The starting design is an antibody Fv modelled against ClpS, the Clp protease adapter protein, from Planctomycetia. Both chains meet a surface of helices and loops. All structures and binding effects described here come from computation and have not been measured.

Target: MAASDSAVAEPIVRPIAKKPAPKRPPRYNVILWDDPIHTYDYVIEMMQRLFHHSAIEALKIAEEVDMKGRAVCYTTSKEVAELKRDQIQAYGSDPHSSSPNGSMSASIEPTTA

Starting design, numbered sequentially along each chain: VH: QVQLVQSGAEVKKPGESVKVSCKASGYTDTDYRMHWVRQAPGQGLEWMGWINPDYDNTQYNEKFKGRVTITADKSTSTAYMELSSLRSEDTAVYYCARLSLSQNYWGQGTTVTVSS VL: DIQMTQSPSSLSASVGDRVTITCKASQNFLFPFAWYQQKPGKAPKLLISSLSDLQSGVPSRFSGSGSGTDFTLTISSLQPEDFATYFCQQKLIGRATFGQGTKVEIK

The two are predicted to dock like this:
Amino acid sequence: MAASDSAVAEPIVRPIAKKPAPKRPPRYNVILWDDPIHTYDYVIEMMQRLFHHSAIEALKIAEEVDMKGRAVCYTTSKEVAELKRDQIQAYGSDPHSSSPNGSMSASIEPTTA
Amino acid sequence: QVQLVQSGAEVKKPGESVKVSCKASGYTDTDYRMHWVRQAPGQGLEWMGWINPDYDNTQYNEKFKGRVTITADKSTSTAYMELSSLRSEDTAVYYCARLSLSQNYWGQGTTVTVSS
Amino acid sequence: DIQMTQSPSSLSASVGDRVTITCKASQNFLFPFAWYQQKPGKAPKLLISSLSDLQSGVPSRFSGSGSGTDFTLTISSLQPEDFATYFCQQKLIGRATFGQGTKVEIK
């Protein structure tokens, strides 16, 4: 049930389409979290290797994680998002850090659109 | 325009605590981290920690572990840094800052003097 | 933890001189690196981001370079308004590490 048709003053939920349109699978965001601390180089390399982001896209993601503590790094189907989350969490420690932190944390969430 | 306005100068004795405020304005996005950085007289800049007000999470420089507490009040767009068990070497100017790769905003600084 | 060591800690120079300030990181970082200018009683001002990107309004006499652990700020022809303290900065995700500063004084 997705919310959009709030035509009434009472509390408060969302409708589902009745007719088949060309079906799109539900989309999921892969979220990269700033936990534990990693270098920009680590995040940029991981974004390029796991998601094939350009250097510019990878830098934007790294800066957003730096500024906000998290960023959406990819949007895809649920199964692929689960795989990518697991790949982030298995990526390994940061070779650029004197502290041997493990992999960064990741999660998935459904898109709002 | 983003502005960061800090509370006024403070004079403290060793062993006391100080709490510095930093009010943000011109800021439409409240989920950006607020950093605290200090500068002792004639010395360099020393990062103390940050808070993200949306997730209510913090990180601290280990040097200040157990003595620094950073908090935020989203409703007033104000961040706070409290430093306890003050010593003379804590005499410094304390800054709040929004630090990104290409845009930085700094408060005007708050002088804290710790003397017996 | 990351340490940034600047050299020299201070220098005396004349208007028109070429000034070079170096900063050495304790660990190998490829990105990002920044330089700040600070005048007495004022908050730091960002001059150069991402190694070499001049901020808006910063004169072209300032330039930044470097890689790995070694970084350089150059002022090609020192002007009276350039007498200040300069800091390098290395960013990790969610942390900033600053050099101890280099004071540039008039000879």

Light-chain Ile93 nestles among target Asp34, His38, Tyr40, Val43, Ala62, Val65 and Asp66. Light-chain Phe31 and heavy-chain Leu101 also lie against Tyr40, while heavy-chain Arg33 and light-chain Lys91 form salt bridges with target Asp34 and Asp66, respectively. Each mutant is built on and compared with the reference, the best design so far.

The first mutant has serine in place of heavy-chain Tyr32, which rests on target Met67 and Lys68, and phenylalanine in place of light-chain Ile93. Computed binding is about the same. The serine only grazes those residues. The phenylalanine loses a backbone hydrogen bond to target His38 but keeps the packing and adds Thr39, suggesting room for a larger hydrophobic group.

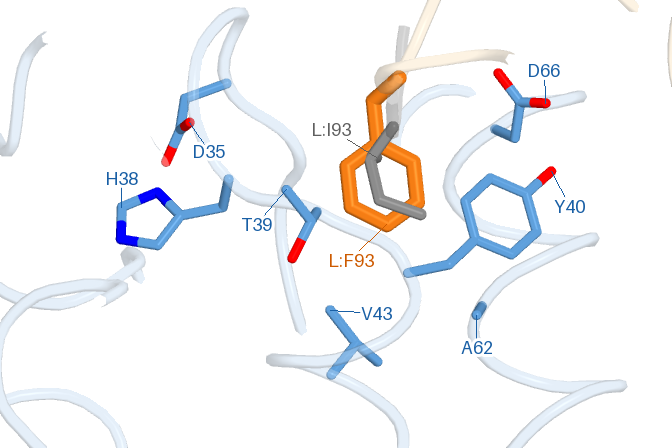
Phenylalanine (orange) in place of light-chain Ile93 (gray), with target residues in blue, including His38, Tyr40 and Asp66. Here and below, any dashes link polar atoms that lie close in one sampled model; only those that persist from model to model count as bonds in the text.

Next come aspartate in place of heavy-chain Asn104, which has no steady target contact, and tyrosine in place of light-chain Phe31, which packs against target Tyr40, Ile44 and Leu59. The pair is predicted to be tolerated. The aspartate makes no steady contact either, and the tyrosine retains only Ile44, so the full set of ring contacts seems dispensable.

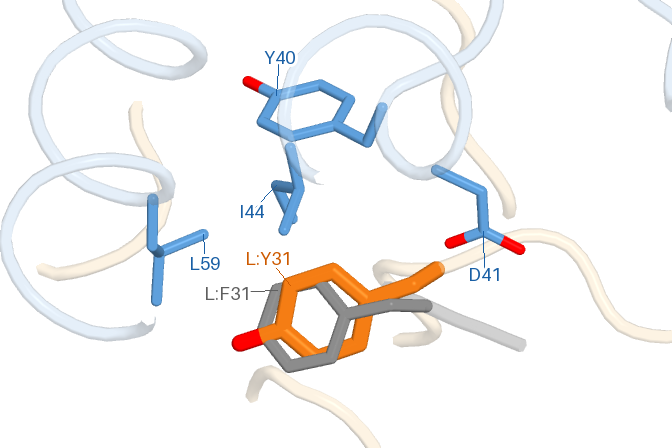
Tyrosine in place of light-chain Phe31, with target Tyr40, Ile44 and Leu59.

Heavy-chain Asp31 forms a salt bridge with target Lys68, and light-chain Gln27 touches target Ser97 and hydrogen-bonds to Ser98. With valine in place of Asp31 and alanine in place of Gln27, computed binding hardly moves. The valine loses contact and the alanine just brushes target His96. Those polar interactions probably contribute little.

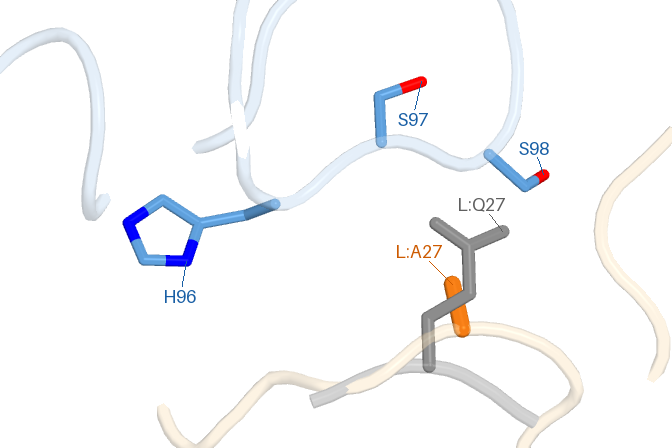
Alanine in place of light-chain Gln27, with target His96, Ser97 and Ser98.

Another mutant has isoleucine in place of heavy-chain Asp29, also paired with target Lys68, and tyrosine in place of light-chain Phe29, which touches target Thr39 and His96. It is an equally good predicted binder. Both salt bridges to Lys68 disappear, while the tyrosine lies along target Thr39, Tyr40 and Asp41, hydrogen-bonding to the Tyr40 backbone. Gains and losses may cancel, or both may be small.

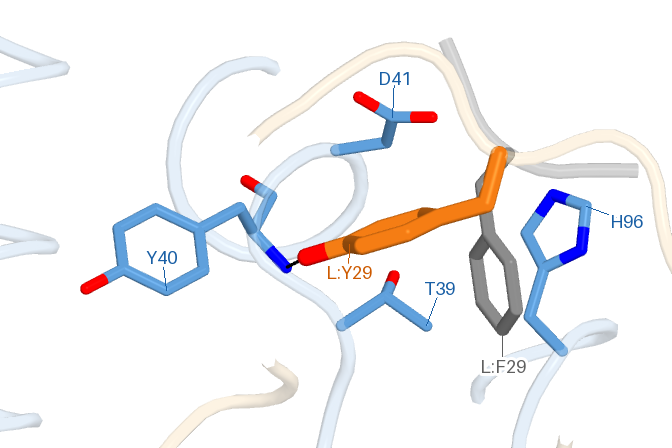
Tyrosine in place of light-chain Phe29, with target Thr39, Tyr40, Asp41 and His96.

Serine in place of heavy-chain Asp29, removing that same Lys68 partner, comes with glycine in place of heavy-chain Ser100, which rests on target Met67. Computed binding goes up, and this mutant becomes the reference. Both Lys68 salt bridges again vanish, and the glycine only skims target Glu63 and Met67. The contacts do not explain the gain. Glycine might let the loop settle more easily, but neither mutation is tested alone.

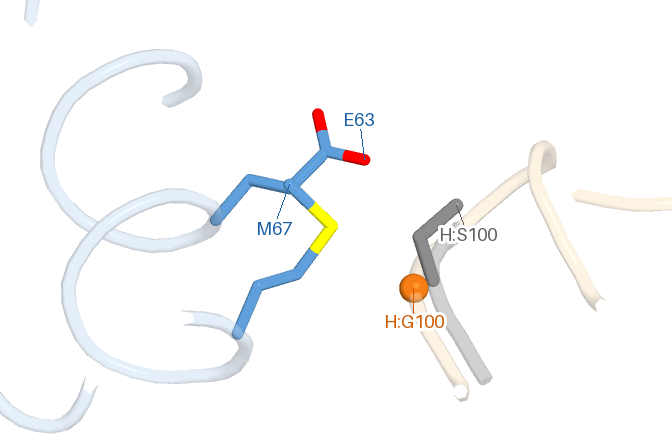
Glycine in place of heavy-chain Ser100, with target Glu63 and Met67.

Light-chain Lys91 pairs with target Asp66, and its neighbour Leu92 packs against target Ile37 and Thr39. Asparagine in place of Lys91 with phenylalanine in place of Leu92 is predicted to be severely damaging. The model cannot place this mutant reliably, so its contacts are unknown. Lost charge pairing, crowding by the ring, or both could be responsible.

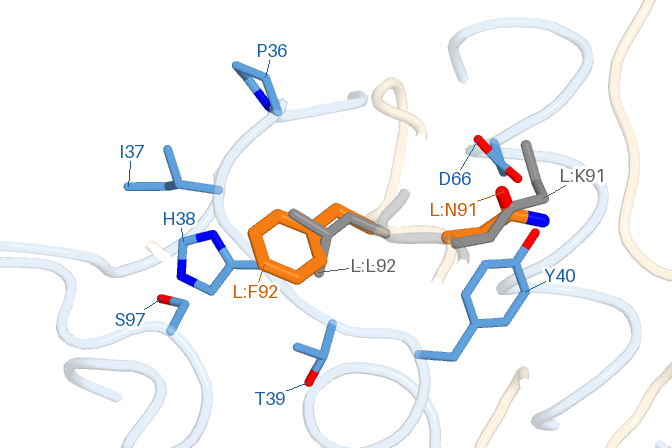
Asparagine and phenylalanine in place of light-chain Lys91 and Leu92, with target Ile37, Thr39 and Asp66.

Glutamate in place of heavy-chain Asp54, which lacks a steady target contact, is combined with arginine in place of light-chain Lys91, the partner of target Asp66. By the model, binding is about as likely as before. The glutamate stays unengaged and the arginine keeps the salt bridge, as fits two mutations that conserve charge.

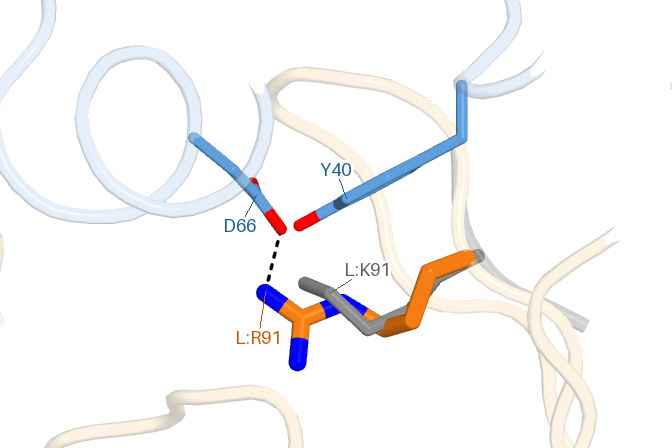
Arginine in place of light-chain Lys91, with target Tyr40 and Asp66.

Besides pairing with target Asp34, heavy-chain Arg33 touches Met67 and the Asp66 backbone. One mutant has aspartate in place of both Arg33 and light-chain Phe31, the ring against target Tyr40, Ile44 and Leu59. It is a poorer predicted binder. Heavy-chain Asp33 now sits near target Asp34, and light-chain Asp31 near target Asp41. Repulsion at either site probably outweighs the hydrogen bonds that Asp31 makes to the target backbone.

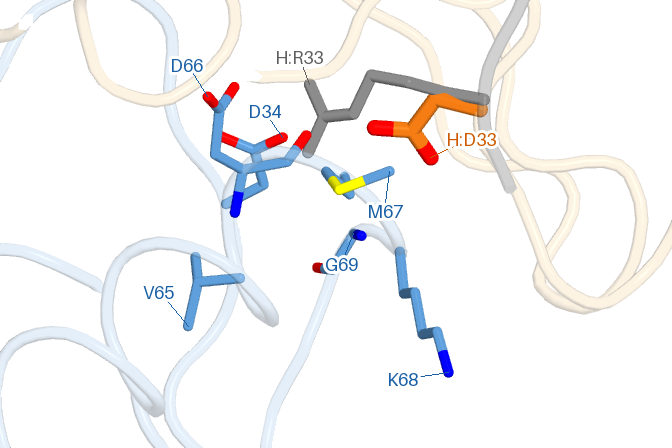
Aspartate in place of heavy-chain Arg33, with target Asp34, Asp66 and Met67.

Heavy-chain Tyr55 packs against target Trp33 and Arg70 and hydrogen-bonds to the latter. Arginine in place of Tyr55, on its own, is predicted to be advantageous and is carried forward in the new reference. It keeps the Trp33 contact and hydrogen-bonds to the target Lys68 backbone, while heavy-chain Asn52 loses its bond there. Arginine's flat, charged tip plausibly suits an aromatic ring with a backbone carbonyl nearby.

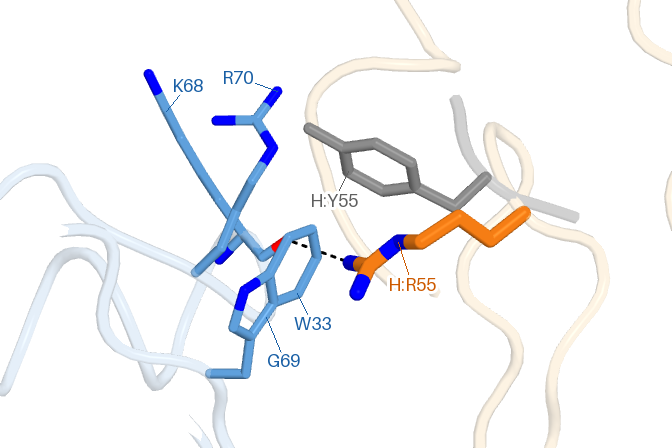
Arginine in place of heavy-chain Tyr55, with target Trp33, Lys68 and Arg70.

Isoleucine in place of light-chain Leu30, by now only brushing target Asp41 and His96, leaves computed binding much as it was. The isoleucine grazes Asp41 alone. With so little contact, side-chain branching probably matters little.

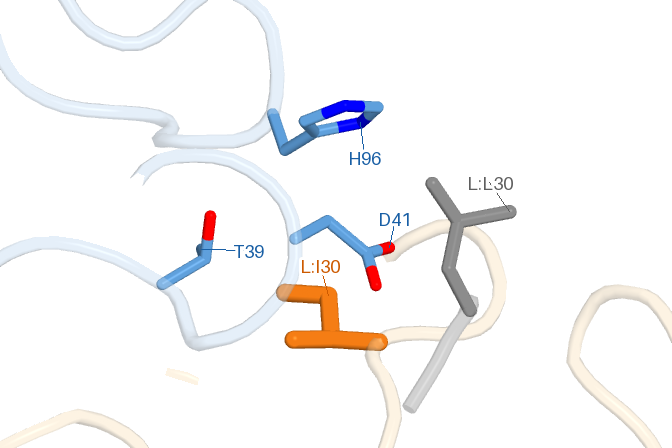
Isoleucine in place of light-chain Leu30, with the old binder overlaid on the new pose, beside target Asp41 and His96.

The heavy chain then takes serine in place of Arg33, the partner of target Asp34, and lysine in place of Ser102, which skims target Glu63. Computed binding goes down sharply. The serine keeps a backbone hydrogen bond to target Met67 but loses the salt bridge and packing, and the lysine finds no steady partner. Heavy-chain Leu101 also loses its Leu59 contact and Glu63 hydrogen bond, so either mutation may be unsettling the wider interface.

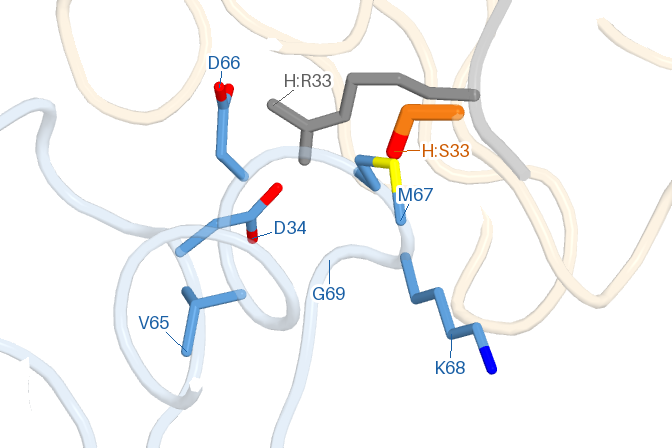
Serine in place of heavy-chain Arg33, with target Asp34, Asp66 and Met67.

Two light-chain mutations return together: tyrosine in place of Phe31, on the target's Tyr40 patch, and arginine in place of Lys91, opposite target Asp66. The combination is predicted to be tolerated. The salt bridge persists and the tyrosine now packs only against target Leu59, again suggesting latitude in how this ring sits.

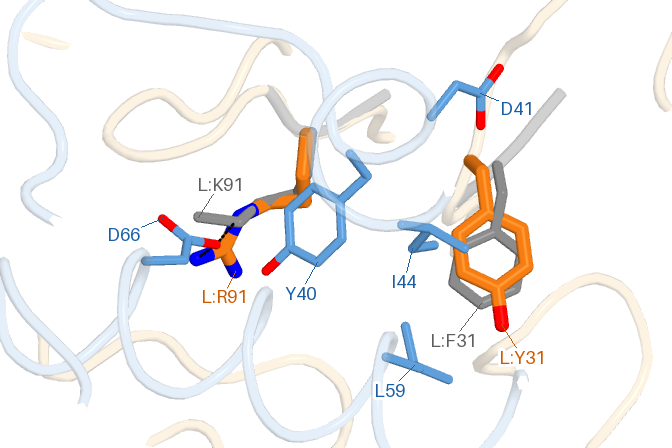
Tyrosine and arginine in place of light-chain Phe31 and Lys91, with target Tyr40, Leu59 and Asp66.

Arginine in place of light-chain Lys91, the Asp66 partner, is also tried alone. Computed binding holds steady. The salt bridge remains, so either positive side chain appears to serve.

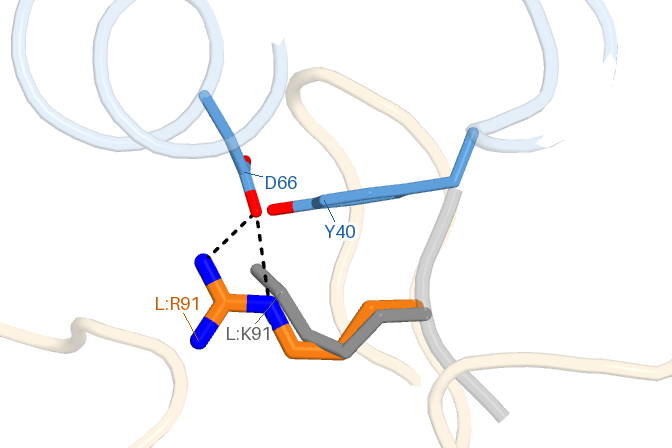
Arginine in place of light-chain Lys91, beside target Tyr40 and Asp66.

Heavy-chain Leu99 lightly touches target Asp66 and Met67, and light-chain Arg95 does the same with Ile37 and Asp66. With alanine in place of Leu99 and serine in place of Arg95, the design is less likely to bind, by the model. Contacts scarcely change and offer no explanation. The larger residues may support their loops, or the arginine's charge may complement the acidic surface.

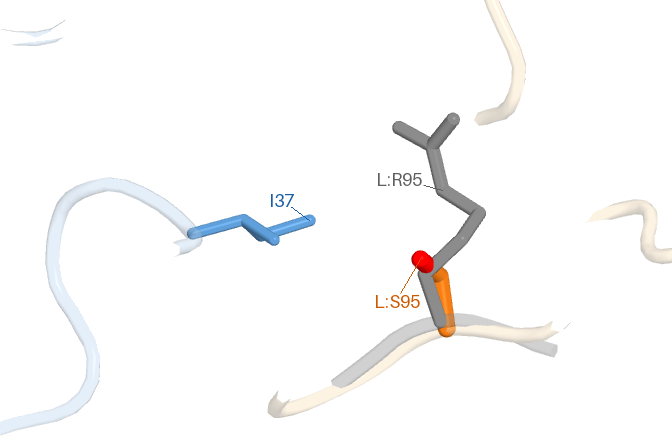
Serine in place of light-chain Arg95, with target Ile37.

Asparagine in place of heavy-chain Arg33, paired with target Asp34, is joined by proline in place of heavy-chain Arg55, which touches target Trp33 and the Lys68 backbone. The result is a poorer predicted binder. The asparagine hydrogen-bonds to Asp34, while the proline keeps Trp33 but loses Lys68, and heavy-chain Leu101 again loses contacts. A neutral hydrogen bond may be an inadequate substitute for the salt bridge, though the proline could equally be responsible.

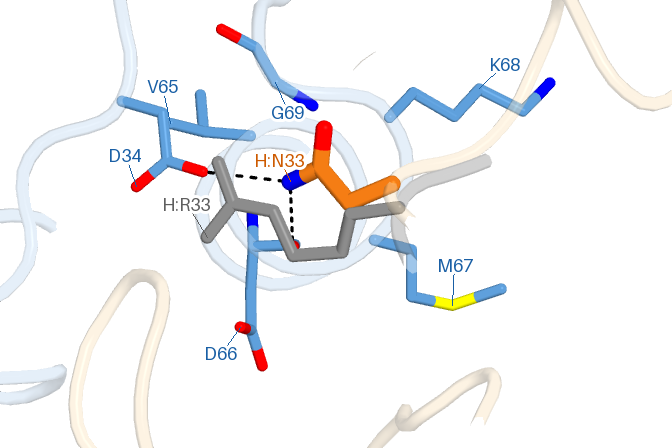
Asparagine in place of heavy-chain Arg33, with target Asp34, Asp66 and Met67.

Glycine in place of light-chain Pro32, which rests on target Tyr40, makes little difference to computed binding. That contact disappears, and light-chain Phe31 trades target Leu59 for Asp41. Other residues still cover Tyr40, perhaps making the proline expendable.

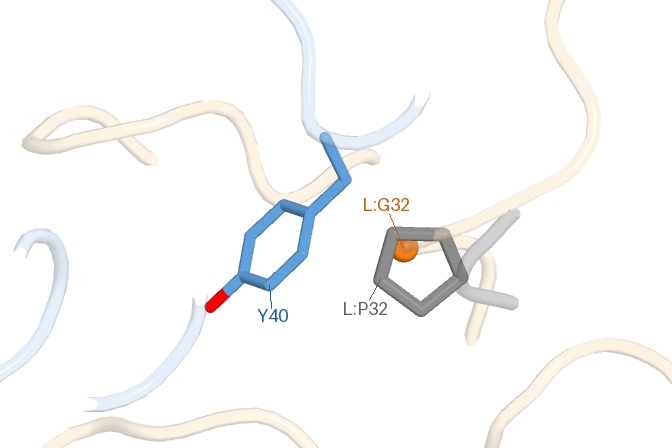
Glycine in place of light-chain Pro32, with target Tyr40.

The best design carries three heavy-chain mutations: serine in place of Asp29, glycine in place of Ser100 and arginine in place of Tyr55. It is a far better predicted binder than the start, with a moderately confident interface.

Final design: VH: QVQLVQSGAEVKKPGESVKVSCKASGYTSTDYRMHWVRQAPGQGLEWMGWINPDRDNTQYNEKFKGRVTITADKSTSTAYMELSSLRSEDTAVYYCARLGLSQNYWGQGTTVTVSS VL: DIQMTQSPSSLSASVGDRVTITCKASQNFLFPFAWYQQKPGKAPKLLISSLSDLQSGVPSRFSGSGSGTDFTLTISSLQPEDFATYFCQQKLIGRATFGQGTKVEIK

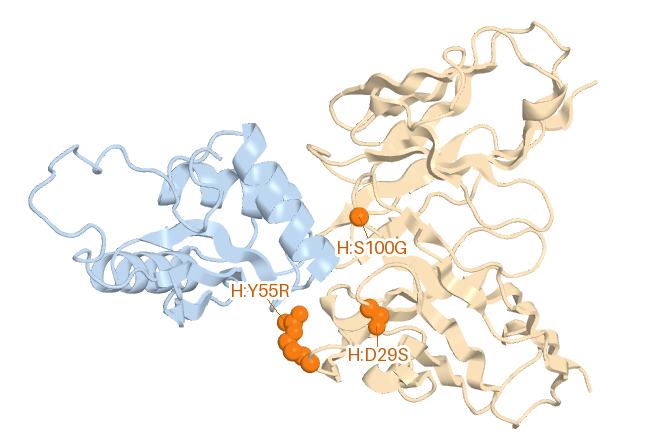
The final complex, with the target pale blue, the binder pale orange and the mutated side chains as orange spheres.

For this target, the predictions favor hydrophobic cover around Tyr40, supplied by light-chain Ile93, heavy-chain Leu101 and a ring at light-chain position 31. They favor positive charges facing its acidic residues: heavy-chain Arg33 opposite Asp34, and lysine or arginine at light-chain position 91 opposite Asp66. Arginine at heavy-chain position 55, against target Trp33, is the one gain isolated to a single mutation, while heavy-chain Ser29 and Gly100 are favored as a pair. Salt bridges to target Lys68 appear optional. Although the evidence comes from paired mutations, the predictions argue against acidic side chains near target Asp34 or Asp41, removing heavy-chain Arg33, combining asparagine and phenylalanine at light-chain positions 91 and 92, or shortening heavy-chain Leu99 and light-chain Arg95 together.